The target is a ChrR-like cupin domain-containing protein from Rotaria.

Target sequence: MQSNIRPKTELEFFHPATLSWTRLTENQPSILFKILASTHTDHCALSGPVDETERFSSTLLLFYEPGYRTPGDSSIRHTYKEEVMLLTGRLYDQRLQKWFGTDEYACRDVGMEHGPYLADEKDGCLMIVWIGRD

Starting minibinder sequence: MSEIKEIEIEVTDDPKKNEEQIVDFFQEVGEPEEVTLETAKKLLTLLYMTMKGLSREEAEKKVKELEEDFGEKEVKREAFEAGDIYITLLHP

Here is the predicted structure of the unmutated complex.
Amino acid sequence: MQSNIRPKTELEFFHPATLSWTRLTENQPSILFKILASTHTDHCALSGPVDETERFSSTLLLFYEPGYRTPGDSSIRHTYKEEVMLLTGRLYDQRLQKWFGTDEYACRDVGMEHGPYLADEKDGCLMIVWIGRD
Amino acid sequence: MSEIKEIEIEVTDDPKKNEEQIVDFFQEVGEPEEVTLETAKKLLTLLYMTMKGLSREEAEKKVKELEEDFGEKEVKREAFEAGDIYITLLHP
Repeated sequence: MQSNIRPKTELEFFHPATLSWTRLTENQPSILFKILASTHTDHCALSGPVDETERFSSTLLLFYEPGYRTPGDSSIRHTYKEEVMLLTGRLYDQRLQKWFGTDEYACRDVGMEHGPYLADEKDGCLMIVWIGRD
Repeated sequence: MSEIKEIEIEVTDDPKKNEEQIVDFFQEVGEPEEVTLETAKKLLTLLYMTMKGLSREEAEKKVKELEEDFGEKEVKREAFEAGDIYITLLHP
């Protein structure tokens, strides 16, 4: 019996503009985010529970401001699964040396190497992201 | 059993250098038990400066108060919690 599992809140269509953007960092350019739906209400909504065996599910909007660049030169791997759809703008994957743009989709299993990124210098990149563990 | 990793963190006035250290740190260290309290305090200071816009003095004061009120384990927990958020959102 998993007493700590919480269902995602049921939501009919709503306008995400009713949610406020939160900045990840105070320096410019930055990343902005909104939590659309999650099994969790705290920091675990953004990065998952510390216990890597605990289930979670979060759906986020992320906006990489124009010209945003992931700090450092190294790619990363997540301990959770991820799906991403790019909605506006573009991302450059520095490892793959390739731009990805609107309507492109990624589905990543645990541990898939990706990034680092550079967002389009004019438009940035808006995306919808699902992260989670089953 | 985890070994303490030898990673030096320097709190600076250069936001780019501070952010790069956070990224580099989490490529080497996966668990709170792998670092000293001194290193964890510096990491958390960088995260407060980067994510919350605190000055160095404000960030150091906040870390000191956390240590005094709740101890070493909480400082480490906070550093890794904030770090996980930061790293996660940098790499969609």

All structures and outcomes described here were predicted by a model, and none has been verified by measurement.

The first variant combined Glu19→Pro, Val23→Ile and Leu90→Pro in the binder, and scored far below the starting design. Leu90, in helix 4, had rested against target Pro71 and made a backbone hydrogen bond to target Tyr64, while the two helix 1 residues had little or no contact. The variant could not be placed reliably. Proline lacks the amide hydrogen that helices rely on, so either new proline may have distorted the binder.

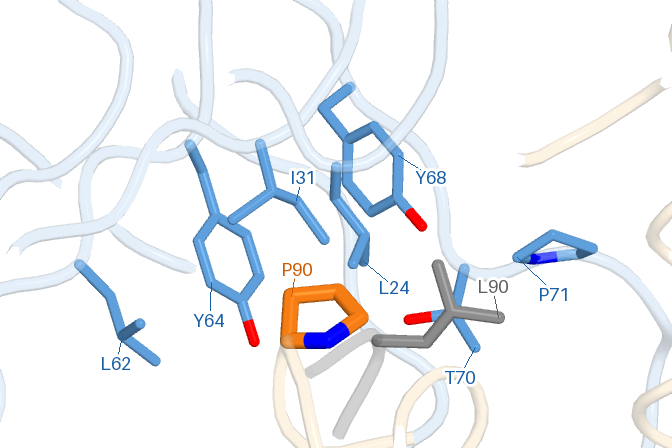
Leu90→Pro, with the old side chain in gray, the new one in orange and target residues, including Tyr64 and Pro71, in blue. Dashes in these pictures mark polar contacts in a single prediction; a bond that most other predictions lack is treated as absent in the text.

Leu89→Phe came out far behind in the prediction. The helix 4 leucine had lain against target Leu24 and Phe33. Phenylalanine kept these contacts and the backbone hydrogen bond to target Tyr64, and also reached target Ile31, Leu46, Leu60 and Leu62. The added contacts do not explain the loss, although a rigid ring may crowd this hydrophobic pocket.

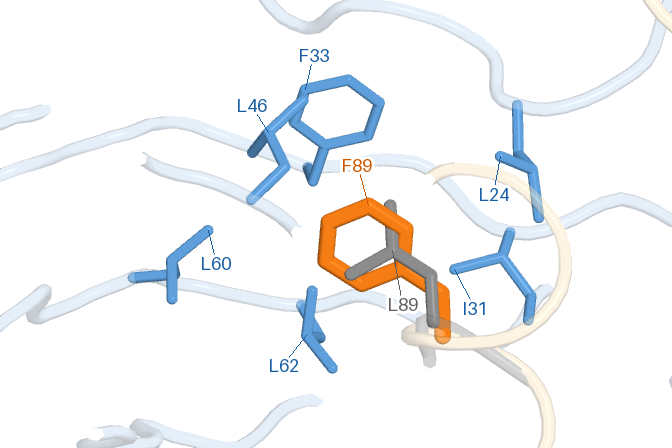
Leu89→Phe among target Leu24, Ile31, Phe33, Leu46, Leu60 and Leu62.

Together, Thr50→Gln, Glu81→Gln and Thr88→Ser were expected to reduce affinity sharply. Thr88, in helix 4, had formed a hydrogen bond with target Tyr80, whereas Thr50 only grazed target Leu24 and Glu81 had no consistent partner. No dependable complex emerged. Serine retains the hydroxyl but loses a methyl group, a possible cost in packing that this variant did not isolate.

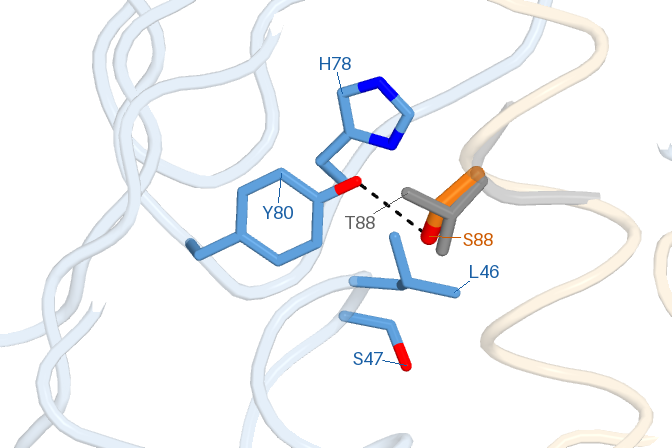
Thr88→Ser near target Leu46, His78 and Tyr80.

Leu90→Arg alone scored far below the starting design. Leucine had offered a nonpolar surface to target Pro71, and with arginine the model found no convincing binding mode. A long, charged side chain probably suits this site poorly.

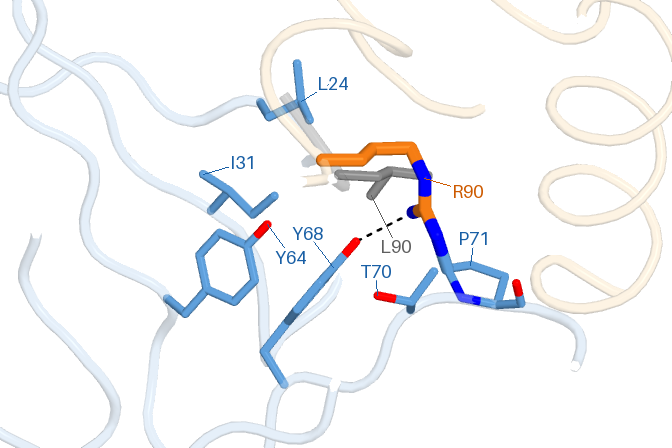
Leu90→Arg beside target Ile31, Tyr64 and Pro71.

With Leu89→Tyr, the binder fell far behind in the prediction. Its position on the target became uncertain once the leucine facing target Leu24 and Phe33 was replaced. As with phenylalanine, the ring may have been too bulky, and burying a hydroxyl could have added to the cost.

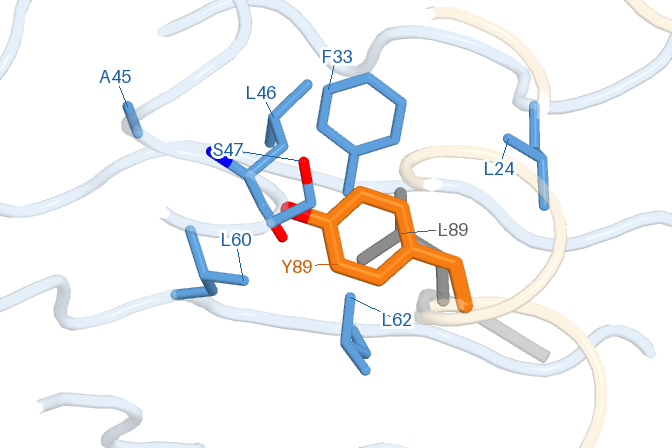
Leu89→Tyr, laid onto the earlier design's pose, with target Leu24, Phe33, Leu60 and Leu62.

A variant carrying Glu19→Arg, Ile85→Leu and Leu90→Ala scored far below the start. In helix 4, Ile85 had touched target His43 and Leu90 target Pro71, but no trustworthy arrangement remained. Alanine may be too small to replace leucine's packing, though the other mutations could share the responsibility.

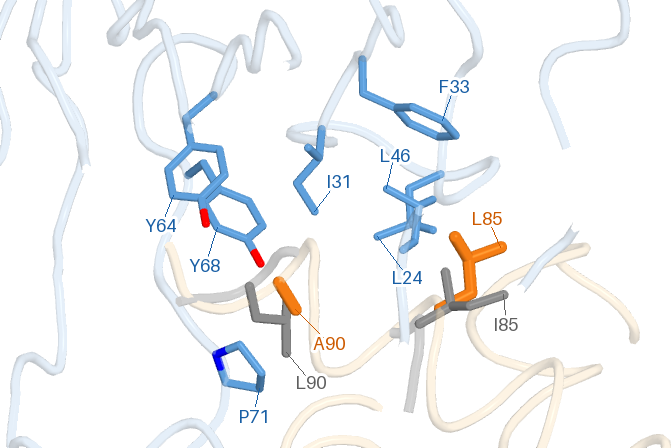
Leu90→Ala and Ile85→Leu, with target Leu24, Phe33, Tyr64 and Pro71.

Thr50→Gln by itself came out ahead in the prediction and became the best design so far. Both residues at this helix 2 position merely brushed target Leu24, so the benefit was probably indirect. Elsewhere, binder Leu90 gained a backbone hydrogen bond to target Tyr68, and binder His91 gained one to target Tyr64, along with packing against target Tyr117. The earlier loss involving this mutation therefore probably depended on Glu81→Gln, Thr88→Ser or both.

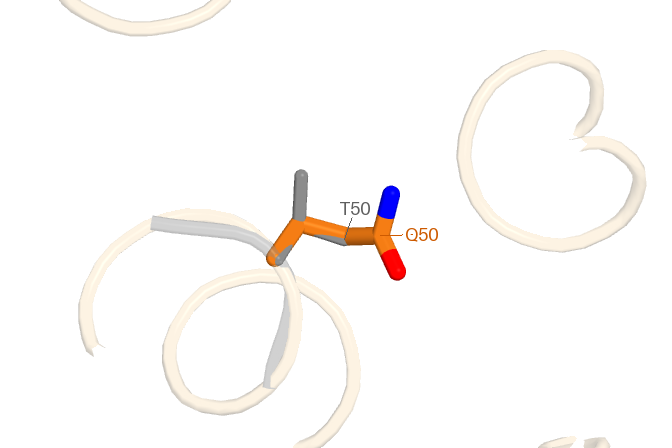
Thr50→Gln, with the old binder laid onto the new pose and no target residue near enough to draw.

Added to the Gln50 design, Ala82→Leu was expected to reduce affinity greatly. The helix 4 alanine had made only glancing contact with target His40, and the leucine variant had no well-defined placement. Slight contact need not mean spare room, and a larger side chain may have disturbed the target or the binder's own fold.

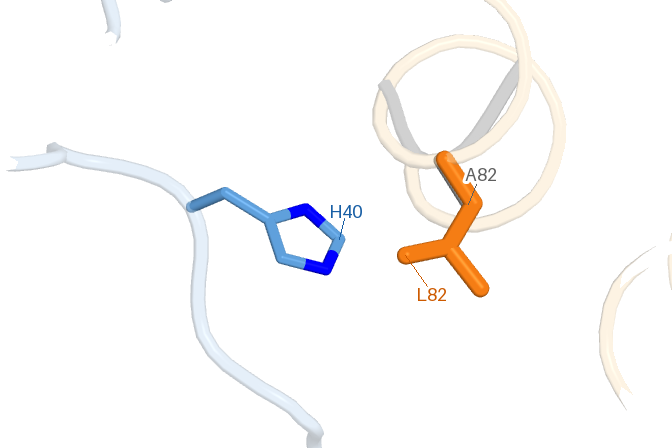
Ala82→Leu, laid onto the earlier design's pose, beside target His40.

The combination of Gln50→Leu, Tyr86→Met and Leu89→Val scored far below the best design so far. All three original residues had bordered target Leu24, with Tyr86 and Leu89 packed against it, and the new contacts could not be established. Valine is shorter than leucine and less suited to a helix, but its effect cannot be separated from the loss of the tyrosine or glutamine.

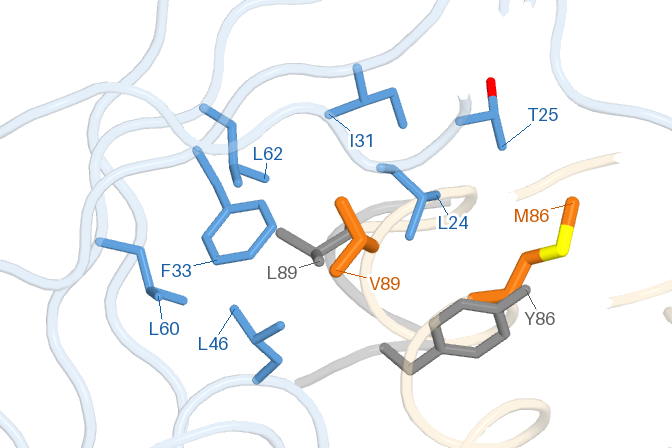
Leu89→Val and Tyr86→Met near target Leu24, Thr25 and Phe33.

Glu74→Arg, Arg77→Gln and Leu90→Ile, all in helix 4, were jointly expected to enhance affinity, and were carried forward with Gln50. Arg74 packed against target Val50, which glutamate had scarcely reached, and Gln77 preserved contact with the same valine. Ile90 retained leucine's interactions and added target Ile31, suggesting a better nonpolar fit. In helix 1, Glu19 settled against target Pro71 and Gln27 gained a hydrogen bond to the backbone of target Arg77. No single mutation could be credited.

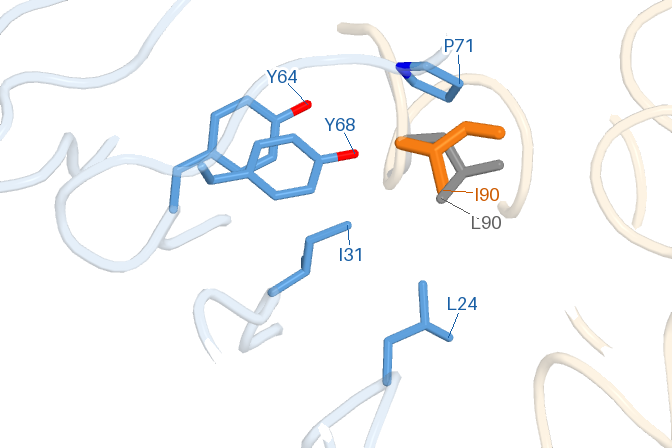
Leu90→Ile among target Ile31, Tyr64, Tyr68 and Pro71.

His91→Phe, in the binder's terminal loop, came out far behind this new best design in the prediction. Phenylalanine kept several of histidine's neighbors but lost packing with target Gly115 and Tyr117, and its backbone bonded to target His114 in place of Tyr64. Distant contacts shifted too: binder Gln27 switched from target Arg77 to Ser75, and binder Glu19 and Gly30 lost their respective contacts with target Pro71 and Arg133. The smaller, polar histidine ring may help seat the whole binder.

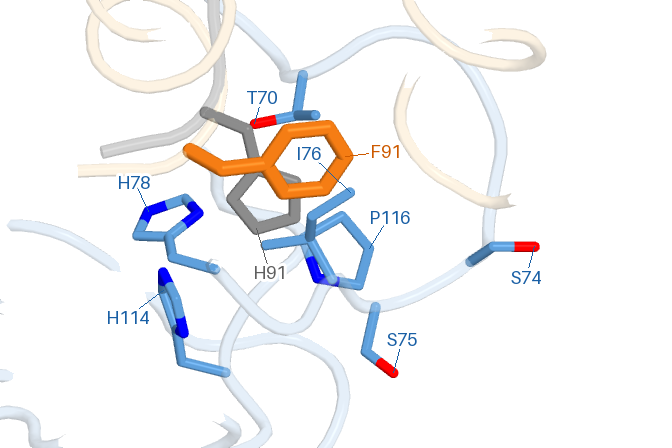
His91→Phe with target Thr70, Ile76, His78, His114 and Pro116.

The reversion Gln77→Arg scored about level with the best design so far, and Gln77 was retained. Arginine still touched target Val50, and added a salt bridge to target Glu54 and a hydrogen bond to the backbone of target Asp51. These bonds may only have repaid the cost of displacing water. The earlier gain thus probably came from Arg74, Ile90 or both.

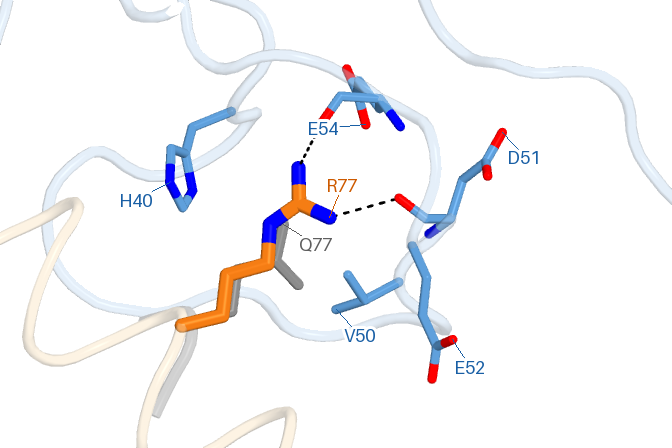
Gln77→Arg near target Val50, Asp51 and Glu54.

Glu19→Ile, Phe80→Trp and Asp84→Gln left predicted affinity essentially unchanged and were not adopted. Ile19 maintained contact with target Pro71, while Trp80 lost phenylalanine's faint contact with target Arg133. Gln84, in helix 4, kept its packing and backbone bond with target Tyr80, exchanging a salt bridge to Arg133 for contact with target Phe56. Binder Gly30 also lost its bond to that arginine, so these polar links appeared dispensable or compensated.

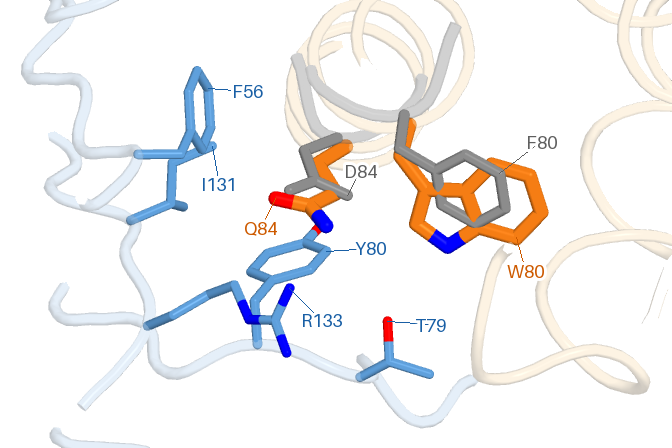
Asp84→Gln and Phe80→Trp, with target Phe56, Tyr80 and Arg133.

The variant with Glu19→Trp, Asp84→Tyr and Thr88→Trp scored far below the best design so far. Asp84 and Thr88 had both bonded to target Tyr80, and Thr88 had nestled against the target's strand residues Val129 and Ile131. No credible complex was obtained. Tryptophan plausibly overfilled the threonine's site, although any of the three large rings could have contributed.

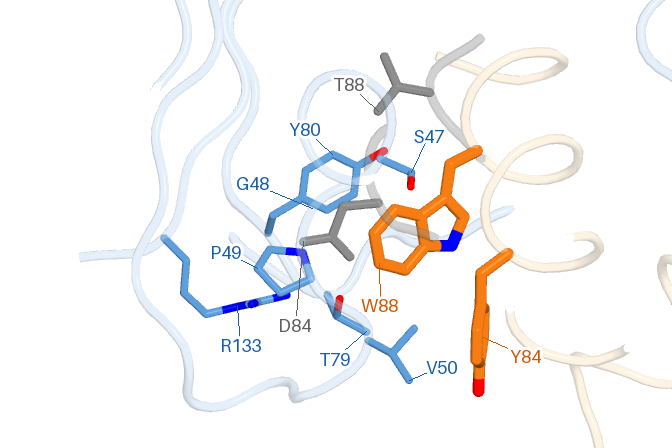
Thr88→Trp and Asp84→Tyr near target Val50, Tyr80 and Arg133.

Glu19→Leu made little difference to the prediction and was set aside. Like glutamate and isoleucine, leucine lay against target Pro71, which suggests that this contact neither needs a charge nor gains much from a more hydrophobic side chain.

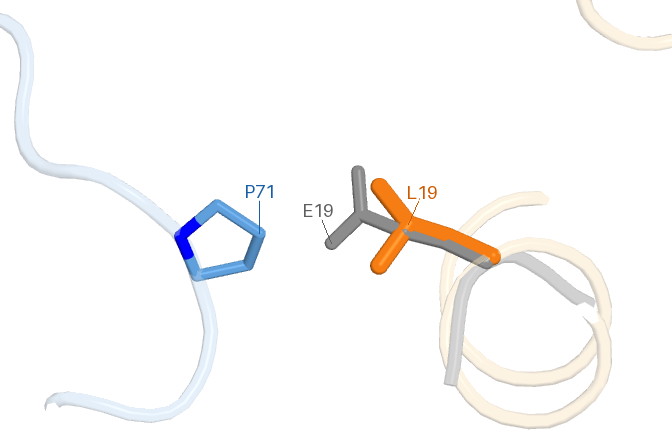
Glu19→Leu beside target Pro71.

Ile87→Met scored above the best design so far and was kept. The helix 4 isoleucine had only skimmed target Ile76, His78 and Tyr80, whereas methionine packed against Ile76 and Tyr80. Its longer, flexible chain probably reached a surface that the branched residue could not. Binder His91 lost contact with target Ser75, without cancelling the gain.

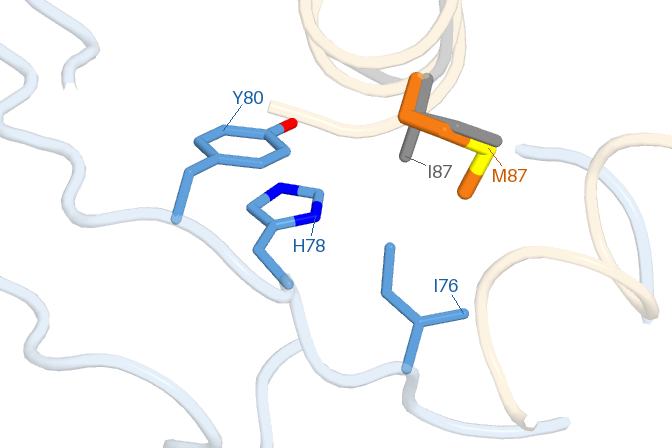
Ile87→Met with target Ile76, His78 and Tyr80.

The best design overall carried Thr50→Gln, Glu74→Arg, Arg77→Gln, Ile87→Met and Leu90→Ile, and came out far ahead of the start, with a confidently predicted interface.

Final sequence: MSEIKEIEIEVTDDPKKNEEQIVDFFQEVGEPEEVTLETAKKLLTLLYMQMKGLSREEAEKKVKELEEDFGEKRVKQEAFEAGDIYMTLIHP

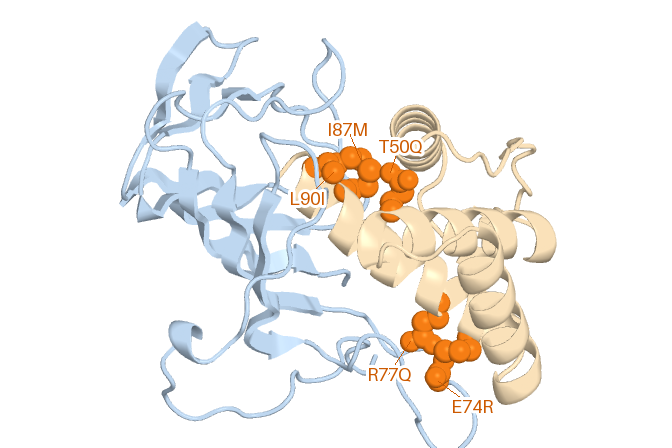
The final complex, with the target in pale blue, the binder in pale orange and the side chains that differ from the start as orange spheres.

The predictions favor an interface centered on the end of binder helix 4 and the tail that follows. They favor methionine at 87 against target Ile76 and Tyr80, leucine at 89 against target Leu24 and Phe33, and a medium aliphatic residue such as isoleucine at 90 against target Ile31 and Pro71. Histidine is preferred to phenylalanine at 91, and a compact threonine probably suits 88, though that position was never changed alone. Backbone hydrogen bonds tie this segment to target Tyr64, Tyr68, His78 and Tyr80, and the untested binder Pro92 adds packing against target Tyr117 and Met127.

Farther out, glutamine is favored at binder position 50, while positions 19 and 77 tolerate some variety. Aromatic rings at 89, arginine at 90 and leucine in place of Ala82 are each predicted to weaken binding greatly. Helical prolines, shorter side chains at 89 or 90 and tryptophan at 88 are also best avoided, although the evidence against them comes only from combined mutations.